Side-chain substitutions in a nanobody against a Chryseobacterium immunity protein

The target was an Immunity protein 35 domain-containing protein from Chryseobacterium.

Target sequence: MLSENEIINVAKTYLAAIEKKVGEPLILPQELMIKKKYGIYFIYHSKKYWETKDWEEKLLGNAPFLVESKSGKIIEFGTSRGIDFYIEEYEAGRLPDMPRLSDFQ

Starting nanobody, numbered sequentially along the chain: QVQLVQSGGGLVQAGGSLRLSCAASVRVSSLIETGWYRQAPGKQRELVADIARSGSIDYADSGKGRFTISRDNAKNTVYLQMNRLKPEDTAVYYCHADDGSSPSPFAWGQGTQVTVSS

Backbone model:
Amino acid sequence: MLSENEIINVAKTYLAAIEKKVGEPLILPQELMIKKKYGIYFIYHSKKYWETKDWEEKLLGNAPFLVESKSGKIIEFGTSRGIDFYIEEYEAGRLPDMPRLSDFQ
Amino acid sequence: QVQLVQSGGGLVQAGGSLRLSCAASVRVSSLIETGWYRQAPGKQRELVADIARSGSIDYADSGKGRFTISRDNAKNTVYLQMNRLKPEDTAVYYCHADDGSSPSPFAWGQGTQVTVSS
């Protein structure tokens, strides 16, 4: 079982890969983390949006992801549904068949 | 897509108060972010207040100490209480929400005019 700090470190490493693909600084706001016994759901944003709240700097397609506490496994979701839909699917044992960022060229 | 319906604007004298309401088509507790922006004529739409799912709140300096954002999960409504209103608060106020879905960065309410007379 990973500690909370270990889970956050996994998420930050994953975000660095997303940051490289998106081409701008990103952030994982602590106030947007959704903590469960089985892991933490993360929502990321552009750093510009988060620091300035200029809505025009807000990313599109910033899919939320889960880091599982047992293994540190990352599960990417999508943006076609709200975050509660994906949480419900995960908790029901219905793994989402979602495109990962690595699947887009 | 989240639908947002606003109410509560109007004309008020300087020093007065108004409460803005924003009813959501989804549970407000499920929103990643929600709150208000405002737009005065000839100006860009600017932050007023934002509340994250966790309950963490961000207020713009222009309304800090005078404005209070809150959520009522039972009524599926977000409120902006505006006290000690000034003429410079005159603007169209837009509520916003993000539940993590596309196609836009926010869902927006229809807007409500707030006019503060001196």

All structures and binding effects described here came from computational prediction, not from measurement.

The first candidate combined Ser30Tyr, Ser56Lys, Asp58Gln and Asp98Glu in the nanobody, and was predicted to make binding far weaker. Originally, Asp98 formed a salt bridge with target Lys58 and Ser56 rested against target Glu31, while Ser30 and Asp58 hardly reached the target. The variant could not be placed reliably, so no single substitution could be blamed. The starting design remained the incumbent, the best so far.

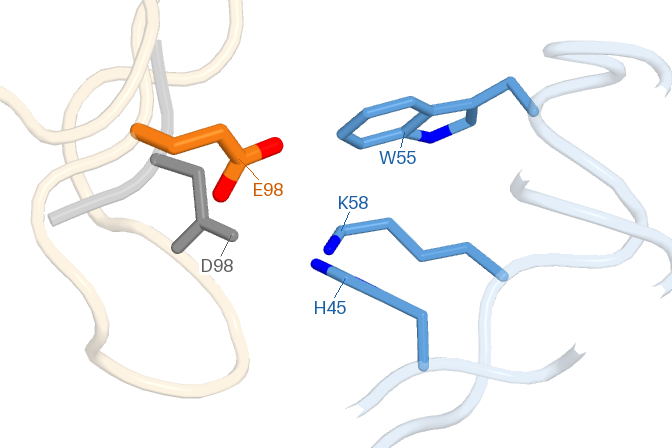
Asp98Glu near target His45, Trp55 and Lys58, with the old side chain gray, the new one orange and target residues blue. These views use one predicted model apiece and draw its polar contacts as dashes; the text counts only contacts that most of the models share.

Against the target, the Ile32Leu candidate performed far better in prediction than the incumbent. In CDR1, isoleucine had touched target Leu32, Ile43 and Ile83; leucine kept only the last two. Elsewhere, binder Ser30 gained a hydrogen bond to target Asp84, and binder Ser102 gained one to the backbone of target Gly61. Moving the side-chain branch outward may have let the nanobody settle better on this hydrophobic patch. Ile32Leu was carried forward.

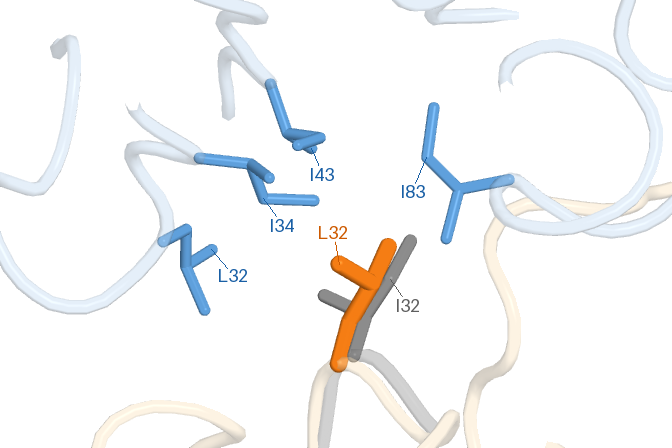
Ile32Leu beside target Leu32, Ile34, Ile43 and Ile83.

According to the structural model, Ser30Arg, Ser56Ile, Gly100Asp and Ser101Ile together greatly decreased binding. The three serines had contacted target Asp84, Glu31 and Arg81, respectively, and Gly100 had grazed target Thr79 and Arg81. Every replacement was larger, so crowding was plausible, but no dependable complex emerged to show it.

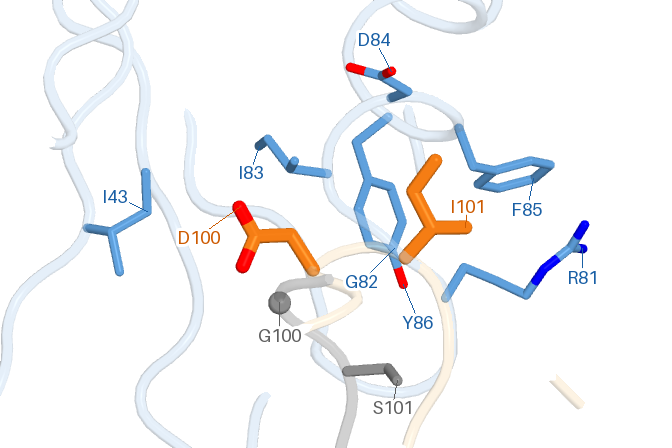
Ser101Ile and Gly100Asp overlaid on the incumbent's pose, near target Arg81, Gly82, Ile83 and Asp84.

With Ser101Gly, predicted binding was diminished. This CDR3 serine had lain against target Arg81, whereas glycine only skimmed that loop. Binder Ser102 also lost its hydrogen bond to target Gly61, and binder Asp98 its packing on target Lys58. Removing the side chain probably cost both contact and loop rigidity.

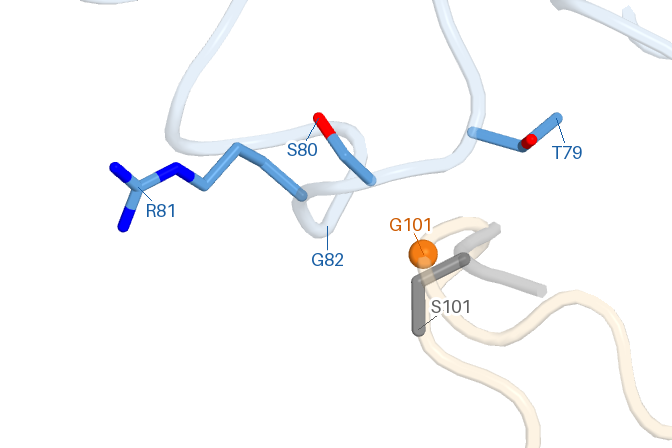
Ser101Gly beside target Thr79, Ser80, Arg81 and Gly82.

Asp58Asn, Asp98Glu, Gly100Thr and Phe106Tyr together made computed binding much weaker. In the incumbent, Asp58 and Asp98 paired with target Lys53 and Lys58, Gly100 made little contact, and Phe106 nestled against target Tyr49, Trp55 and Lys58. The candidate removed one charge, shifted another and added two hydroxyls, but without a trustworthy structure these effects could not be separated.

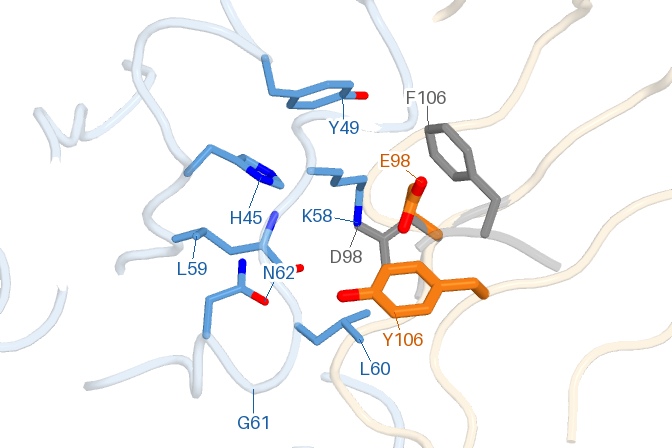
Phe106Tyr and Asp98Glu overlaid on the incumbent's pose, near target His45, Tyr49 and Lys58.

The Asp50Tyr candidate was predicted to perform far worse than the incumbent. Asp50 in CDR2 had formed a salt bridge with target Lys53, which a neutral tyrosine could not retain. No convincing binding arrangement was found, and either the lost charge or the bulky ring could have been responsible.

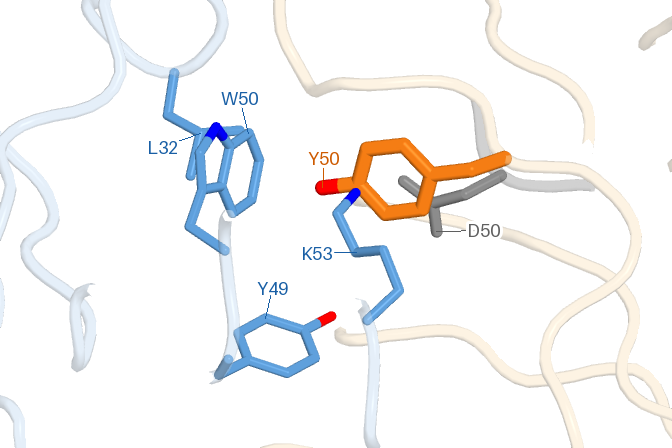
Asp50Tyr overlaid on the incumbent's pose, near target Tyr49, Trp50 and Lys53.

In the model, Ser54Glu, Asp99Asn, Ser102Gly and Pro103Glu sharply decreased binding. Glu54 still touched target Glu31 but lacked serine's hydrogen bond to its backbone. Asn99 kept the old contacts, Gly102 bonded through its backbone to target Gly61 and Thr79, and Glu103 engaged target Thr79 and Ser80. Binder Ser101 gained a bond to target Thr79, but binder Ser30 and Pro105 lost contacts with target Asp84 and Trp55, respectively. Repulsion between binder Glu54 and target Glu31 was one possible cause, never tested alone.

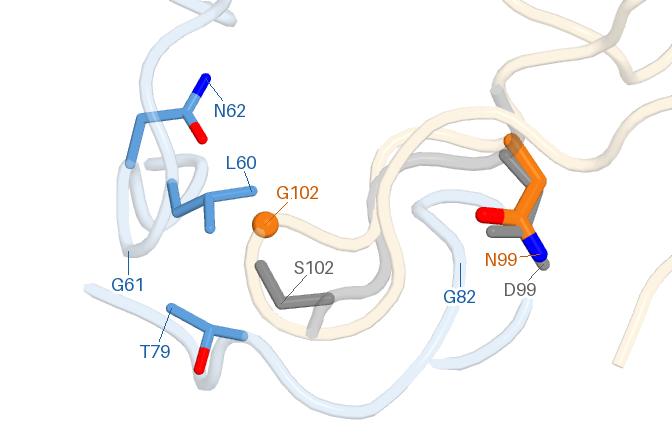
Ser102Gly and Asp99Asn near target Gly61, Asn62, Thr79 and Gly82.

For the Ser101Arg mutant, predicted binding was greatly diminished. Serine had fitted against target Arg81, and the substitution put a long, positive side chain beside that positive residue. Repulsion or crowding could be inferred, although the variant's position on the target was uncertain.

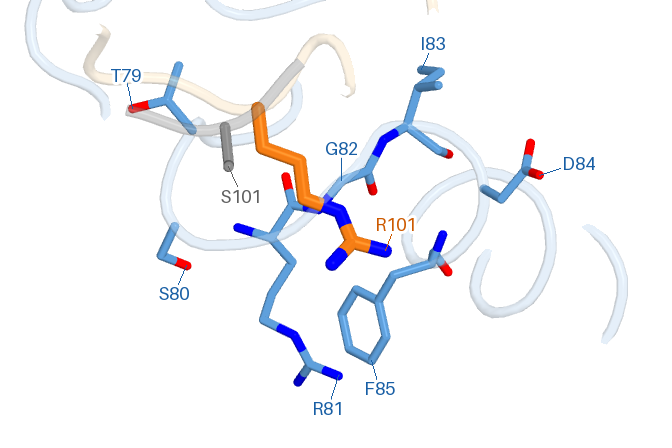
Ser101Arg overlaid on the incumbent's pose, near target Ser80, Arg81 and Asp84.

Asp98Asn was predicted to make binding far weaker. Asp98 had both packed against target Lys58 and formed a salt bridge with it, while the variant yielded no reliable complex. Because asparagine is nearly the same size as aspartate, the result pointed to the negative charge as the important feature.

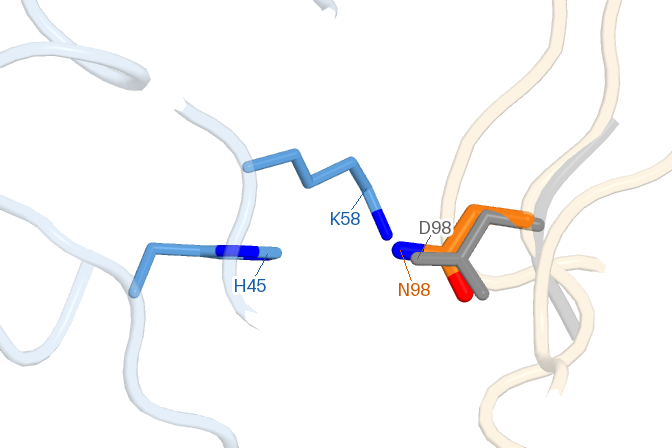
Asp98Asn overlaid on the incumbent's pose, near target His45 and Lys58.

Against the target, the Ser102Glu candidate fared much worse than the incumbent in the calculation. Ser102 had hydrogen-bonded to the backbones of target Gly61 and Thr79. A site so close to the main chain probably had little room for a long, charged group, though glutamate's own contacts could not be established.

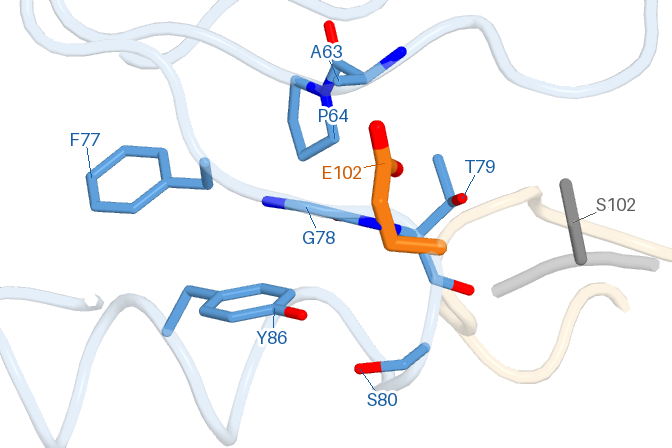
Ser102Glu overlaid on the incumbent's pose, near target Phe77, Gly78, Thr79 and Ser80.

According to the model, Ser101Asp greatly decreased binding. Serine's neighbor, target Arg81, might have seemed a natural partner for an acid, yet no credible complex resulted. Since arginine had also failed here, the site appeared to disfavor charge of either sign, perhaps because of the cost of stripping water from it.

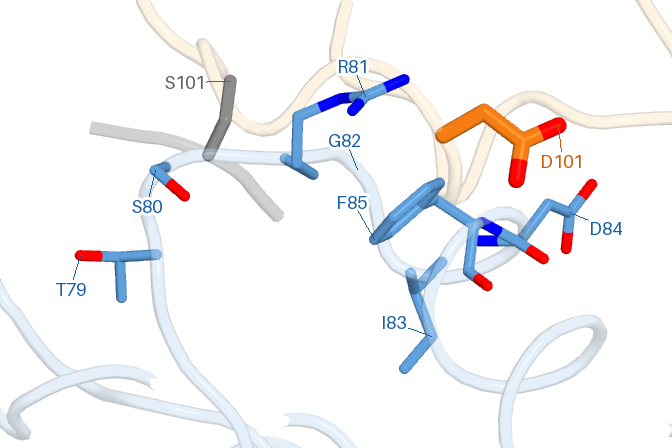
Ser101Asp overlaid on the incumbent's pose, near target Ser80, Arg81 and Asp84.

With Ser54Asn, Ser56Thr, Asp58His and Pro103His, predicted binding was enhanced. Asn54 and Thr56 stayed against target Glu31, although position 54 lost its hydrogen bond, and His58 gave up the salt bridge to target Lys53. Where Pro103 had merely brushed target Leu60, histidine bonded to the backbone of target Thr79 and leaned on target Ser80. Binder Ser102 added bonds to the backbones of target Gly61 and Asn62, while binder Asp98 lost some packing. The CDR3 gains may have outweighed the losses, but no substitution was isolated. All four entered the incumbent.

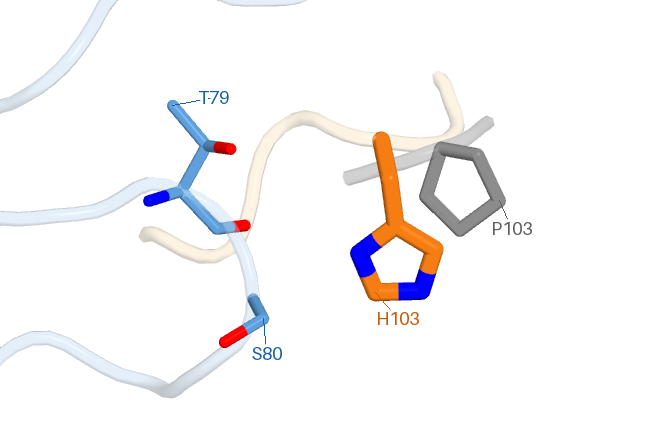
Pro103His beside target Thr79 and Ser80.

Ala52Thr made essentially no difference to predicted binding. Alanine had touched target Glu31, and threonine reached target Leu32 as well. There seemed to be room for a slightly larger residue, but the added contact brought no clear benefit, so Ala52 stayed.

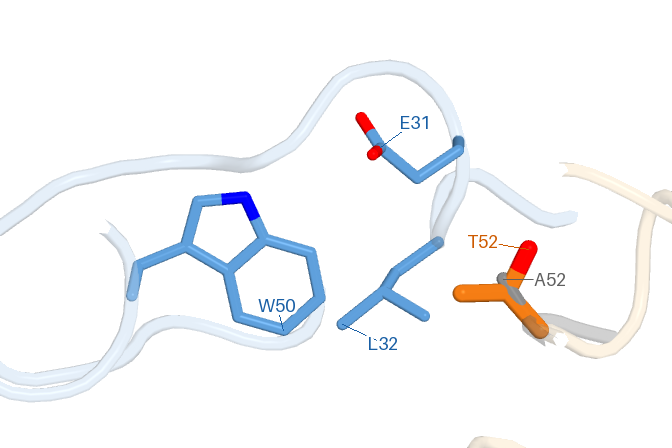
Ala52Thr beside target Glu31, Leu32 and Trp50.

The Pro105Trp candidate performed far worse than the incumbent in the model. Proline had sat against target Trp55 and Leu60, with its backbone hydrogen-bonded to target Lys58. Tryptophan touched all three and bonded to the lysine's backbone instead. These contacts did not explain the drop; proline's rigid ring may have been needed to shape CDR3.

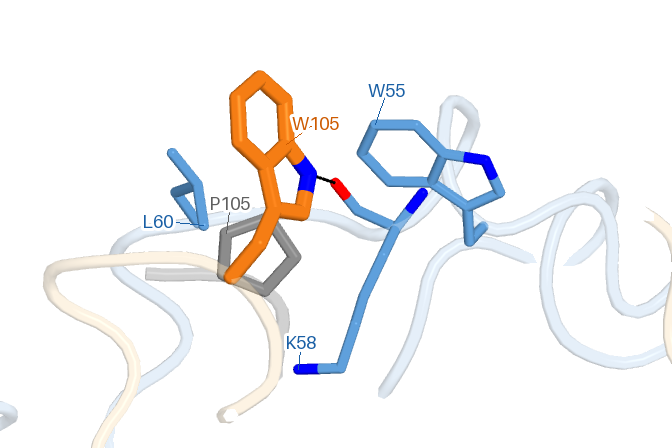
Pro105Trp beside target Trp55, Lys58 and Leu60.

By the structural prediction, Glu33Asp strongly decreased binding. Glu33 in CDR1 had hydrogen-bonded to target Tyr49, packed against it and target Trp50, and formed a salt bridge with target Lys53. Aspartate kept only a glancing contact with that tryptophan. With the same charge but one methylene fewer, it apparently could not reach its partners.

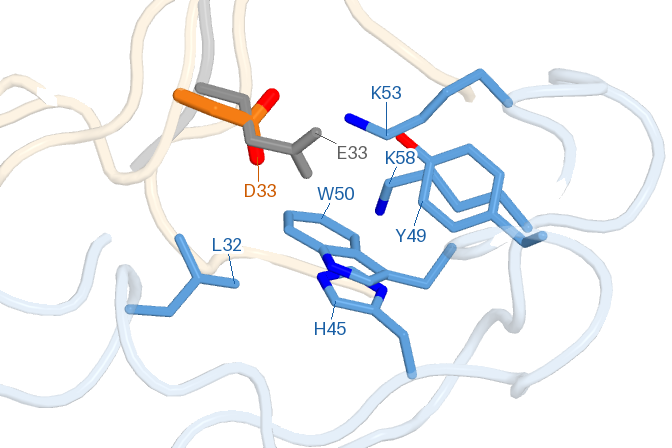
Glu33Asp near target Tyr49, Trp50 and Lys53.

For the reversion Leu32Ile, computed binding was diminished. Isoleucine kept target Ile43 but exchanged target Ile83 for target Leu32, and binder His103 gained a backbone bond to target Thr79. The starting isoleucine had touched target Ile83, so losing that contact could not be the whole explanation. Leucine's advantage in both backgrounds suggested a preference for its shape.

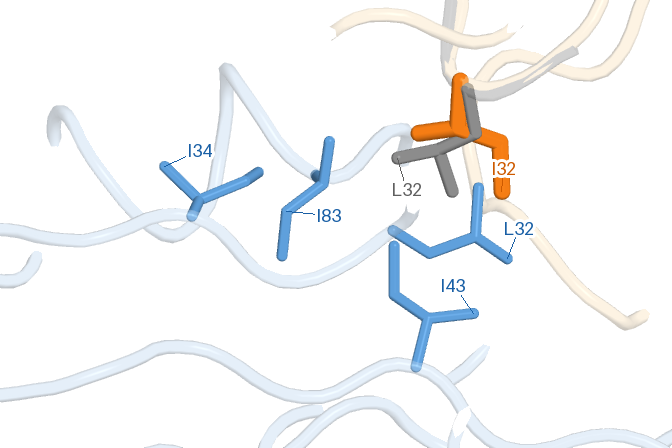
Leu32Ile beside target Leu32, Ile34, Ile43 and Ile83.

Arg53Lys was predicted to make binding much weaker. Both side chains lay against target Ile34 and formed a salt bridge with target Asp84, so the local contacts did not account for the loss. Elsewhere, binder His103 lost its bond to the backbone of target Thr79. Arginine's broad, flat guanidinium group may have held the interface in a better geometry.

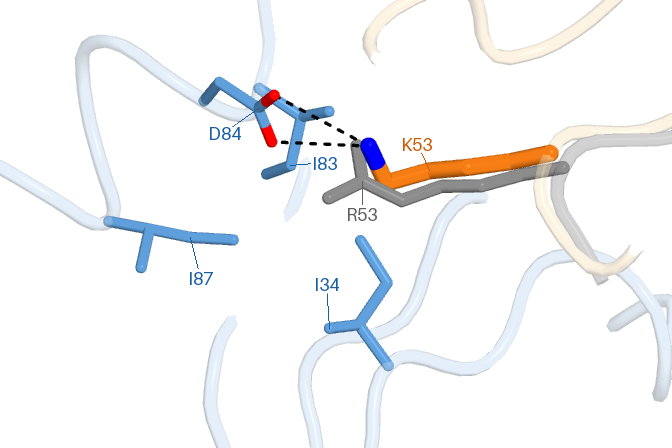
Arg53Lys near target Ile34, Ile83, Asp84 and Ile87.

Against the target, the Ser101Asn candidate was predicted to perform better than the incumbent. Serine had simply rested on target Arg81. Asparagine packed against target Ser80, hydrogen-bonded to its backbone, and made a main-chain bond with target Arg81. Binder His103 traded its bond to the backbone of target Thr79 for one to the side chain, and packed against that residue too. A compact, neutral amide seemed to suit this loop in a way that glycine, arginine and aspartate did not. Ser101Asn was kept.

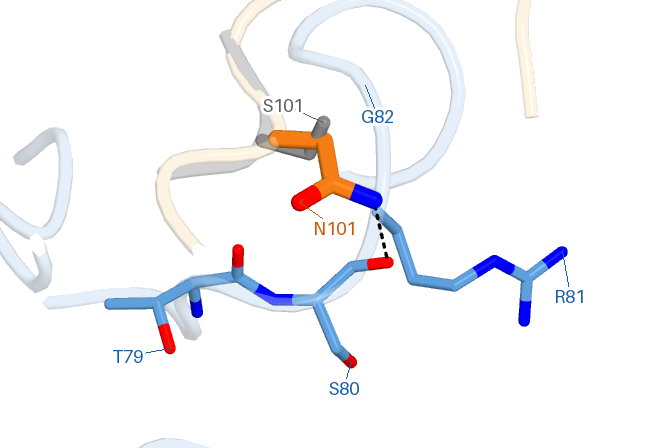
Ser101Asn beside target Thr79, Ser80, Arg81 and Gly82.

The best design overall thus carried Ile32Leu, Ser54Asn, Ser56Thr, Asp58His, Ser101Asn and Pro103His, and was predicted to bind far better than the starting nanobody.

Final sequence: QVQLVQSGGGLVQAGGSLRLSCAASVRVSSLLETGWYRQAPGKQRELVADIARNGTIHYADSGKGRFTISRDNAKNTVYLQMNRLKPEDTAVYYCHADDGNSHSPFAWGQGTQVTVSS

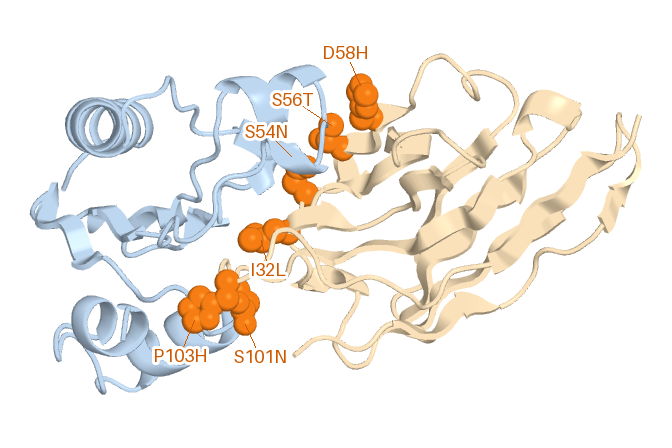
The whole final complex, with the target pale blue, the binder pale orange and side chains that differ from the start as orange spheres.

Taken together, the predictions favored a binder with leucine at position 32 against target Ile43 and Ile83, supported by specific charged residues: Glu33 and Asp50 facing target Lys53, Asp98 facing target Lys58, and Arg53 facing target Asp84. In CDR3 they favored neutral hydrogen-bonding residues along the target's loops, namely Asn101, a small Ser102 and, with less certain individual credit, His103. Binder Pro105 covered target Trp55 together with binder Tyr37, Phe106 and Trp108, although only the proline was tested alone. Binder position 52 accepted threonine, and positions 54, 56 and 58 tolerated change as part of one group.

The predictions disfavored glycine or a charge at binder position 101, glutamate at 102, and large aromatic rings at 50 or 105. They also penalized seemingly conservative changes: shortening the acid at 33, neutralizing it at 98, or using lysine at 53 or isoleucine at 32. At these positions, the favored binder matched the target in reach and shape as well as in charge.